The target is a bacterial antibiotic biosynthesis monooxygenase, possibly one domain of the full protein. The site is a helical stretch, the loop that follows it and the neighbouring strands.

Target sequence: MTNVDVVEVTKFETRSGEEELFRRGMEAGLPILVRQEGYISHEFGTDLDQPLTYWLTVHWQTLQHHTEGFQKSADFQAFVANFRPYLTRPASLSHFSPE

The binder is a nanobody, with this starting sequence: EVQLVESGGGLVQPGGSLRLSCTTSTSISSFFYMGWYRQAPGKQRELVASIVGEGYLHYADSMKGRFTISRDNARNTVFLEMNNLTTEDTAVYYCNADSLFVKDDADDYWGQGTQVTVSS

Predicted structure:
């Protein structure tokens, strides 16, 4: 990696009974994510402590690739449309830089 | 306080059409996500259609070709045009809106619903 590693951490809270729709939506959306400029890697998984809760972590070359590139693109809208209907609230987002 | 108010429901014959409206109390441009959902008696609430971001449209597979979602930012209103209605479309229709990411851990916003009844 020649750029600063920035980690996006996003939490999703799904509507009861729609977990499968959410998971399929995320699975359908992930090909959009992985082709983005500045994308490095991701992990998607379930929260082991909280029901109905899922996490996405994404490594980006820079913060701006996520917040100014992807989030402002038409691809981001398509990405979100796949799974947003099955959430009870907006996703929680944080970024951090690994020490 | 954000309020969403649905209107335009009613009784219609099979094959008929209706246009639902959802008017917001705040600027509609402050929402990243707006959607129409419905709930038939004894069933779970399900997605009908949604608008994401600058106007990306998404429809549940069963609704494609019959329903059209749109919005009018100047009037703070989202519409659902429903065509070729059948008795299986009978439900309470709800409007939903939200920001892109939670800022203060608040829930998303829902209207009270508008009843659509398709009956011969």
């Amino acid at each position: 990696m020649t750029n600063v590693d920035v980690v996006e951490v996003t939490k999703f809270e799904t509507r009861s009974g729609e977990e499968e729709l959410f998971r399929r939506g995320m699975e359908a959306g992930l090909p959009i994510l992985v082709r983005q400029e500045g994308y490095i890697s991701h992990e998607f998984g379930t929260d082991l402590d909280q029901p109905l809760t899922y996490w996405l972590t994404v490594h980006w070359q820079t913060l701006q690739h996520h917040t100014e590139g992807f989030q402002k693109s038409a691809d981001f809208q398509a990405f979100v449309a796949n799974f947003r209907p099955y959430l009870t609230r907006p996703a929680s987002l944080s970024h951090f830089s690994p020490e | 306080e954000v309020q969403l108010v649905e209107s335009g429901g009613g009784l219609v014959q099979p094959g008929g059409s209706l246009r639902l409206s959802c008017t917001t109390s705040t600027s509609i441009s402050s929402f990243f996500y707006m959607g129409w959902y419905r709930q038939a008696p004894g069933k779970q609430r399900e997605l009908v259609a949604s608008i994401v971001g600058e106007g990306y449209l998404h429809y549940a597979d069963s609704m494609k070709g019959r329903f059209t979602i749109s919005r009018d930012n100047a009037r703070n209103t989202v519409f659902l045009e429903m065509n070729n209605l059948t008795t299986e479309d009978t439900a309470v229709y709800y409007c939903n809106a939200d920001s892109l990411f939670v800022k203060d851990d608040a829930d998303d916003y829902w209207g009270q619903g508008t009843q659509v009844t398709v009956s011969s």

Nothing here is measured: structures and binding effects alike are computational predictions. Residues are numbered sequentially along each chain, not by an antibody scheme.

At the start, the binder's CDR1 and CDR2 lie against the target's helical stretch around Gln77, Val80 and Ala81, while framework Tyr37 and Leu47 meet target Pro85. CDR3 reaches target Phe76 and the segment from Pro90 to Leu93, and its aspartates pair with target Arg84 and Arg89. Every substitution below is in the binder.

The first step pairs Y33W with F101I. Tyr33 in CDR1 rests on target Arg84 and Pro85, and Phe101 in CDR3 contacts Gln71, Phe76, Ala91 and Leu93. The pair is likely a setback. Trp33 keeps the tyrosine's partners, but Ile101 reaches only Phe76, and binder Val52 loses target Val80. The shorter reach at 101 is a plausible cause, though neither substitution is tested alone.

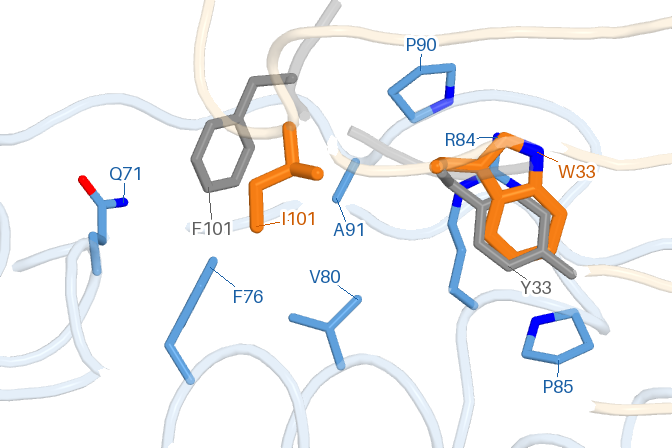
F101I and Y33W near target Phe76, Arg84, Pro85 and Ala91, with old side chains in gray, new ones in orange and target residues in blue. Here and below, any dashes link polar atoms that lie close in one sampled model; a bond that most other predictions lack is treated as absent in the text.

Next come S50D and Y56F, both in CDR2. Ser50 grazes target Pro85, and Tyr56 lies against Gln77, Ala78 and Ala81. This set is predicted to underperform the best design so far by a wide margin. No reliable pose emerges. A carboxylate beside a nonpolar proline may be costly, but the missing tyrosine hydroxyl could also matter.

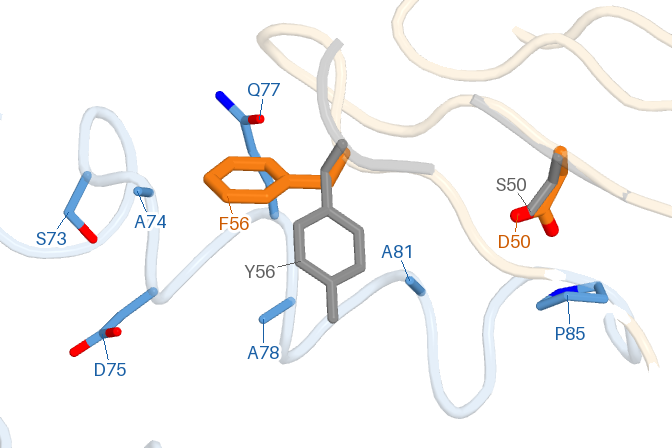
Y56F and S50D, laid onto the earlier pose, near target Gln77, Ala78, Ala81 and Pro85.

Y33T and D108N alter two partners of target Arg84: Tyr33 leans on it and on Pro85, and Asp108 in CDR3 forms a salt bridge with it. Think of this pair as a predicted downgrade to binding. The model cannot place the variant with confidence. Removing a ring and a negative charge together may leave the arginine poorly supported.

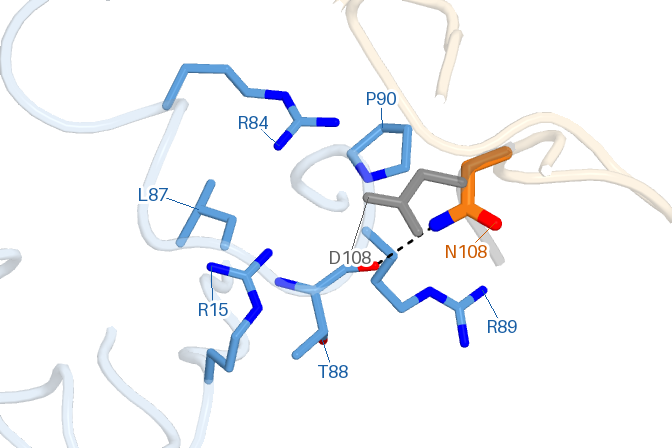
D108N near target Arg84, Arg89 and Pro90.

Y33T now comes with F101L, replacing the ring on target Arg84 and Pro85 and the ring among Gln71, Phe76, Ala91 and Leu93. Judged against the best design so far, the pair confers greatly diminished predicted binding. The pose is again uncertain. Both replacements are smaller and lack a flat face, which probably costs packing on two sides of the site.

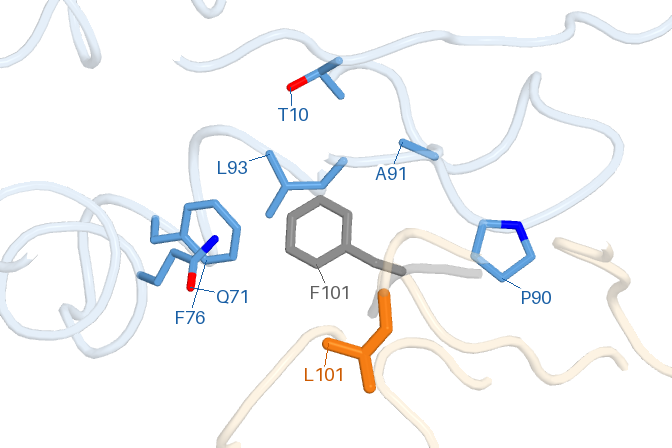
F101L, laid onto the earlier pose, near target Gln71, Phe76, Ala91 and Leu93.

The following step combines Y56R and L100F. Tyr56 covers target Gln77, Ala78 and Ala81, and Leu100 in CDR3 sits against Phe76. One would expect this variant to bind much more weakly than the best design so far. It has no dependable pose. Arginine may be a poor cover for small alanines, or the bulkier Phe100 may crowd the loop.

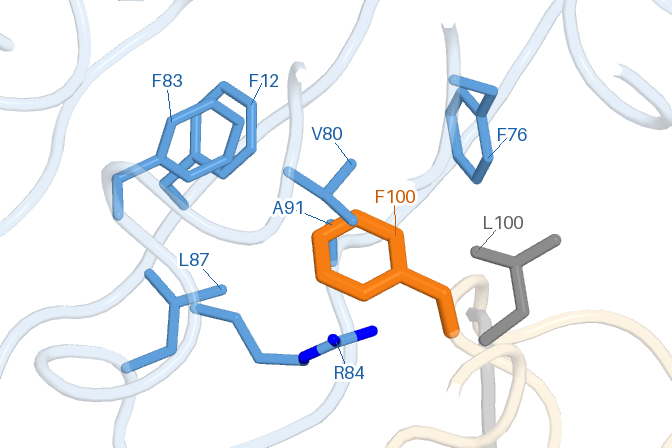
L100F near target Phe76, Val80, Phe83 and Arg84.

F32H and Y33R change adjacent rings in CDR1. Phe32 contacts target Phe76, Gln77 and Val80, while Tyr33 contacts Arg84 and Pro85. The pair is likely a major setback. With no settled pose, only chemistry offers a guide: histidine brings polarity to a largely greasy patch, and Arg33 would put a positive charge beside the target's own arginine.

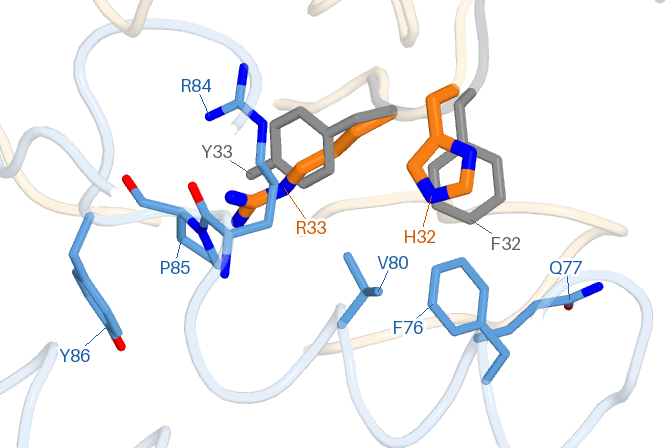
F32H and Y33R, laid onto the earlier pose, near target Phe76, Val80, Arg84 and Pro85.

Then come Y56D and S99G. Tyr56 lies on target Gln77, Ala78 and Ala81, and Ser99 in CDR3 only brushes Pro90. The predicted standing of this set is far below the best design so far. Its placement is unresolved. Aspartate cannot cover the helix as a ring does, and glycine may loosen CDR3.

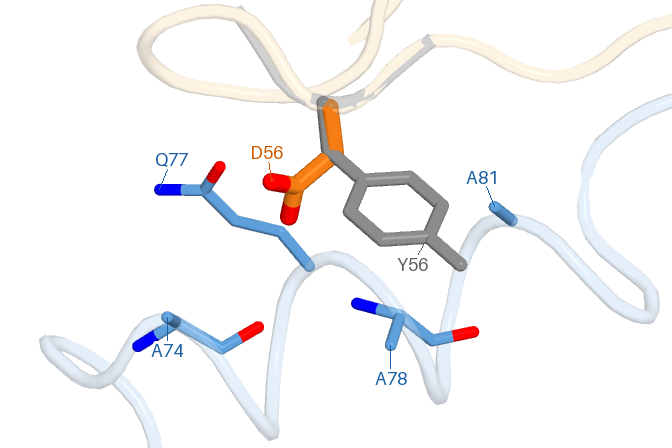
Y56D, laid onto the earlier pose, near target Ala74, Gln77, Ala78 and Ala81.

S50K and E54I both fall in CDR2, where Ser50 just reaches target Pro85 and the backbone of Glu54 hydrogen-bonds to Gln77. Think of them as a steep downgrade to predicted binding. No trustworthy pose results. Isoleucine could in principle keep a backbone bond, so suspicion leans toward the long, charged Lys50, although branching at 54 might also distort the loop.

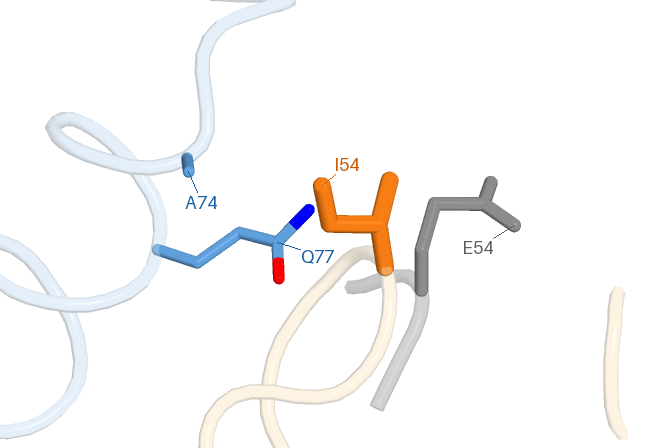
E54I, laid onto the earlier pose, near target Ala74 and Gln77.

The next step makes V52I and K103R. Val52 in CDR2 contacts target Gln77, Val80 and Ala81, while Lys103 in CDR3 has no lasting partner. Judged against the best design so far, the pair confers improved predicted binding, and both substitutions are carried forward. Ile52 sits against Ala81 and Arg84, Arg103 still has no consistent contact, and binder Leu100 loses target Phe76. The extra carbon at 52 may fit better along the helix, but its effect is not separated from that of Arg103.

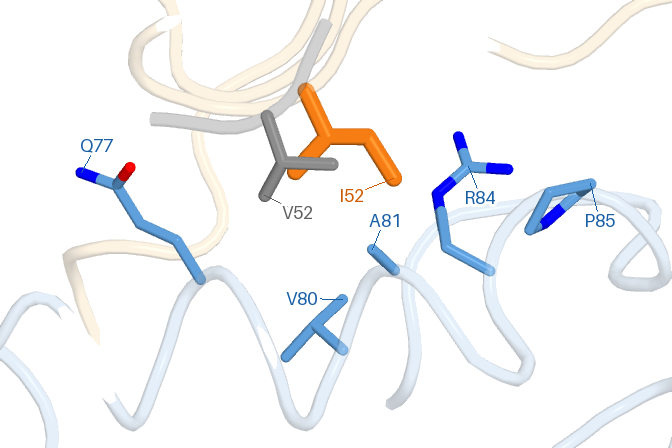
V52I near target Gln77, Val80, Ala81 and Arg84.

S50F and D98E follow. Ser50 skims target Pro85, and Asp98 in CDR3 forms a salt bridge with Arg84 while resting on Pro90. One would expect far weaker binding than for the best design so far. Glu98 keeps both interactions and Phe50 meets Ala81 and Pro85, but the pose shifts. Ile52 trades target Arg84 for Gln77 and Val80, Glu54 loses its bond to Gln77, and binder His58 leaves Pro85. The new ring may wedge CDR2 out of place, and the longer acid may contribute.

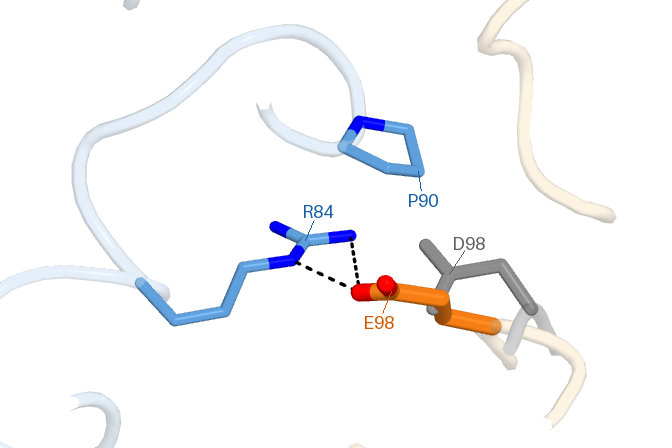
D98E with target Arg84 and Pro90.

G53D is paired with D98Y. Gly53 in CDR2 lightly touches target Gln77, and Asp98 engages Arg84 and Pro90. This is likely a severe setback. The model finds no convincing pose. Tyrosine cannot make the salt bridge, and aspartate adds bulk and charge where there was no side chain.

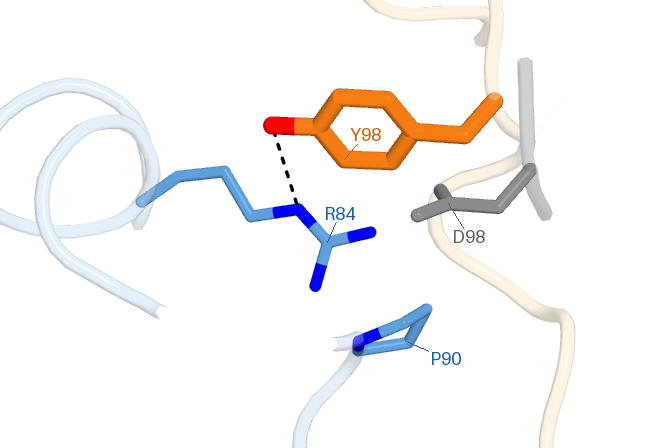
D98Y with target Arg84 and Pro90.

Next are F31L and G53A. Phe31 in CDR1 has no stable target contact, and Gly53 grazes Gln77. The set is predicted to outperform the best design so far, and both substitutions are kept. Leu31 remains uninvolved and Ala53 still only brushes Gln77, so their own contacts do not explain the gain. Elsewhere, binder Leu100 settles on target Phe76, Gln77 and Val80, while Phe32 gives up Phe76 and Val80 and Glu54 loses its backbone bond. The benefit may be indirect, through how the loops sit.

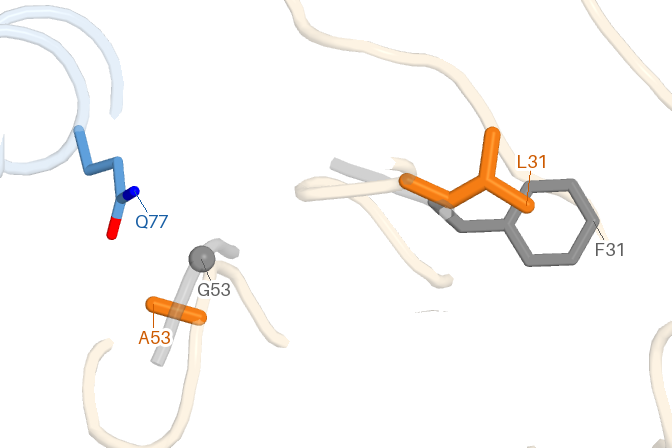
G53A and F31L, with target Gln77.

F32I and Y33F act on a CDR1 in which Phe32 now touches only target Gln77, and Tyr33 only Arg84. Think of them as neutral for predicted binding; they are not carried forward. Ile32 and Phe33 keep the same partners. In this setting, the ring at 32 and the hydroxyl at 33 both appear dispensable.

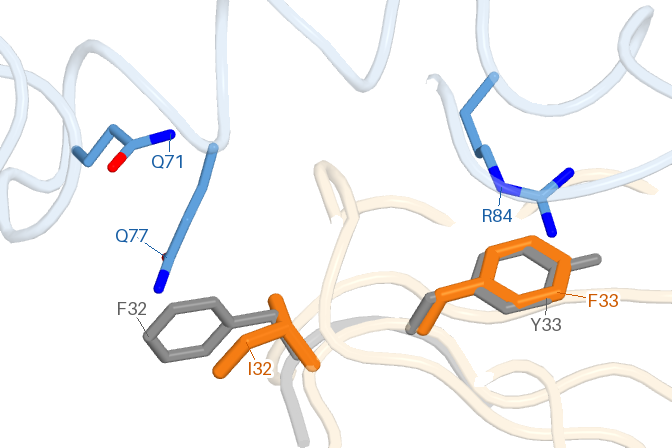
F32I and Y33F near target Gln71, Gln77 and Arg84.

Y33W returns, this time with D98V. Tyr33 lies against target Arg84, and Asp98 pairs with that arginine and touches Pro90. Judged against the best design so far, the variant has sharply diminished predicted binding. Its pose is undetermined. Trp33 kept its contacts in the first step, so the lost charge at 98 is the likelier cause.

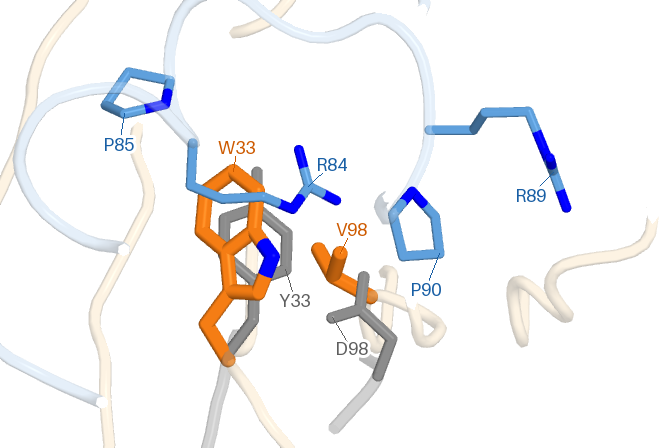
Y33W and D98V, laid onto the earlier pose, near target Arg84, Pro85 and Pro90.

A53V and S99V enlarge two small residues, which in the current pose just reach target Gln77 and Phe76 respectively. One would expect this variant to bind much more weakly than the best design so far. Val53 makes fuller contact with Gln77, while Val99 has no steady partner. Binder Leu100 loses target Phe76, Gln77 and Val80, as Phe32 regains Phe76 and Val80 and Ile52 picks up Val80. Either branched side chain may disturb the seating of Leu100.

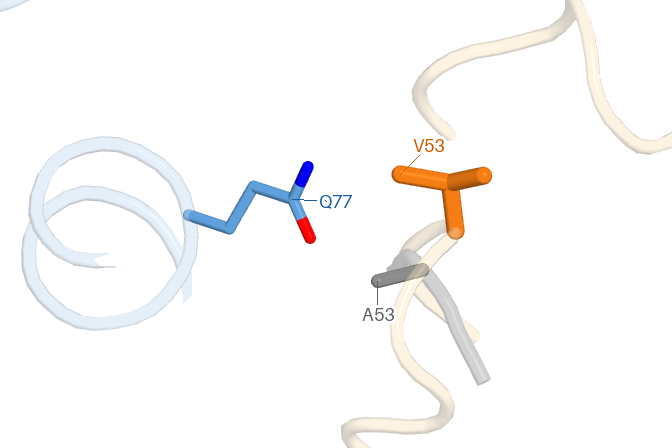
A53V with target Gln77.

The next step joins D98E and F101L. Asp98 holds target Arg84 and Pro90, and Phe101 by now nestles among Thr10, Phe12, Phe76, Val80, Phe83, Ala91 and Leu93. The pair is likely a setback. Glu98 preserves its interactions, but Leu101 merely skims Gln71. Leu100 loses Gln77, Val80 and its backbone bond to Ala91, while binder Phe32 and Ile52 move onto Val80 and Phe32 onto Phe76. The vacated hydrophobic pocket is the most natural explanation, though Glu98 may share the blame.

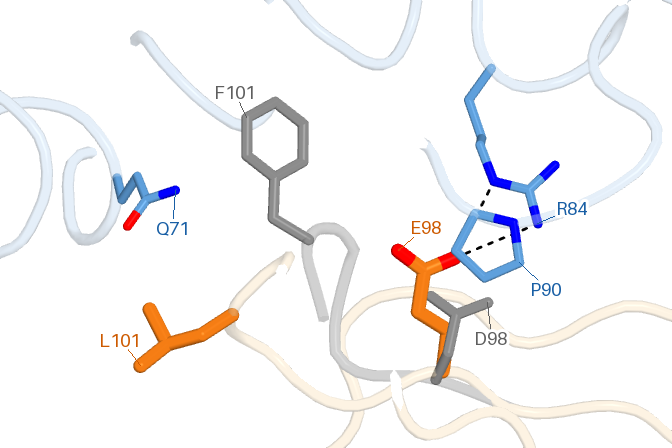
F101L and D98E, with the old binder laid onto the new pose, near target Gln71, Arg84 and Pro90.

R103F and D104N lie further along CDR3. Arg103 now brushes target Leu93 and His95, and Asp104 has no regular partner. This set is predicted to underperform the best design so far. Phe103 only grazes Ala91, and Asn104 stays free. Leu100, Phe32 and Ile52 rearrange as in the previous step, including the lost bond to Ala91. These peripheral positions may help shape the loop.

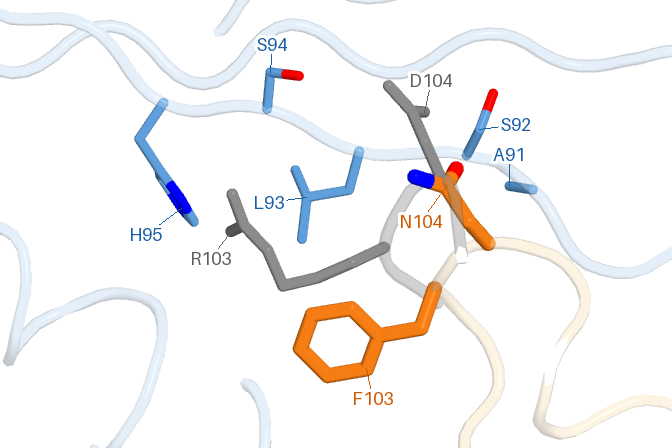
R103F and D104N near target Ala91, Leu93 and His95.

I52Q comes with D98L. Ile52 lies across target Gln77, Ala81 and Arg84, and Asp98 contacts Arg84 and Pro90. Think of the pair as a large predicted downgrade. The pose shifts: Gln52 just reaches Arg15, and Leu98 keeps Pro90 without the salt bridge. Binder Ser29 meets Gln77 and Arg84, Phe32 moves from Gln77 to Leu87, Tyr33 leaves Arg84 and Tyr56 leaves Ala78. Losing both nonpolar packing and charge pairing around Arg84 probably lets the binder slide.

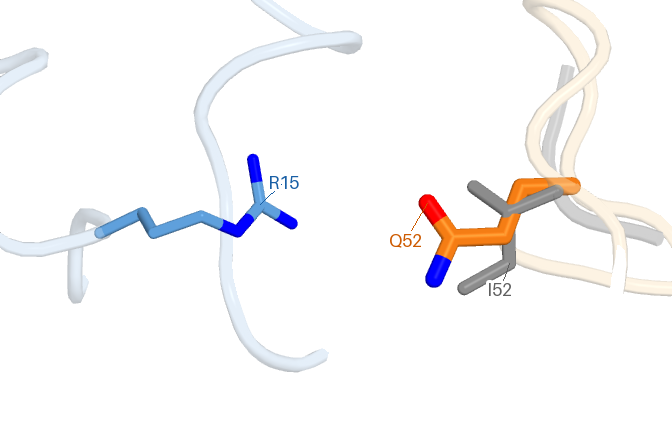
I52Q, with the old binder laid onto the new pose, near target Arg15.

Y33P and I52V replace Tyr33, which rests on target Arg84, and Ile52, which spans Gln77, Ala81 and Arg84. Judged against the best design so far, they confer much poorer predicted binding. No clear pose is found. Valine served at 52 in the starting design, so proline is the stronger suspect, since it removes the aromatic face and constrains the backbone.

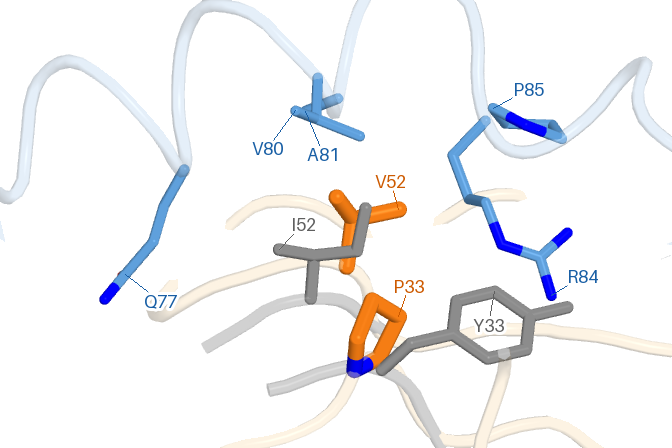
I52V and Y33P, laid onto the earlier pose, near target Gln77, Ala81, Arg84 and Pro85.

The best design overall carries F31L, V52I, G53A and K103R. It is predicted to bind far better than the starting design, and its modelled interface is confident.

Final sequence: EVQLVESGGGLVQPGGSLRLSCTTSTSISSLFYMGWYRQAPGKQRELVASIIAEGYLHYADSMKGRFTISRDNARNTVFLEMNNLTTEDTAVYYCNADSLFVRDDADDYWGQGTQVTVSS

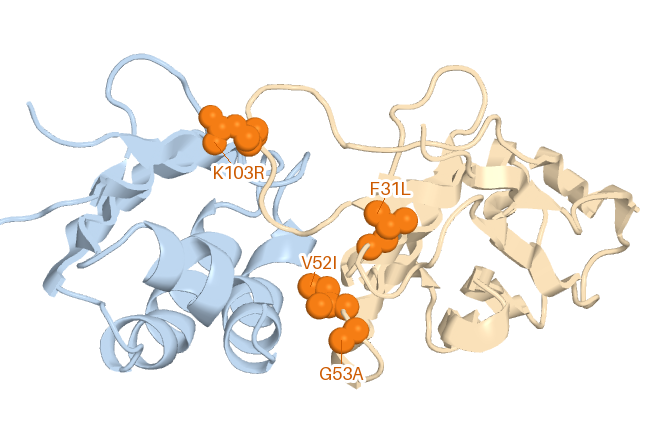
The final complex, with the target in pale blue, the binder in pale orange and side chains that differ from the start as orange spheres.

The predictions favor a binder that fills the target's hydrophobic pocket and surrounds Arg84, although paired substitutions leave individual contributions inferred. Binder Phe101 fills the pocket lined by target Phe12, Phe76, Val80, Phe83 and Leu93, where leucine and isoleucine fall short. Beside it, Leu100 covers target Phe76, Gln77 and Val80, and the backbones of Leu100 and Val102 hydrogen-bond to Ala91, with Val102 also bonding to Leu93. Around target Arg84, the favored arrangement is aspartate at binder position 98, tyrosine or phenylalanine at 33 and isoleucine at 52. Binder Tyr56 covers target Ala78 and Ala81, and His58 covers Pro85 and Tyr86.

Small residues are favored at binder positions 50, 53 and 99, and position 32 appears to accept isoleucine as well as phenylalanine. The predictions argue against bulk or charge at 50, charge at 56, losing the ring at 33 or 101, losing the acid at 98, and CDR3 changes that unseat Leu100.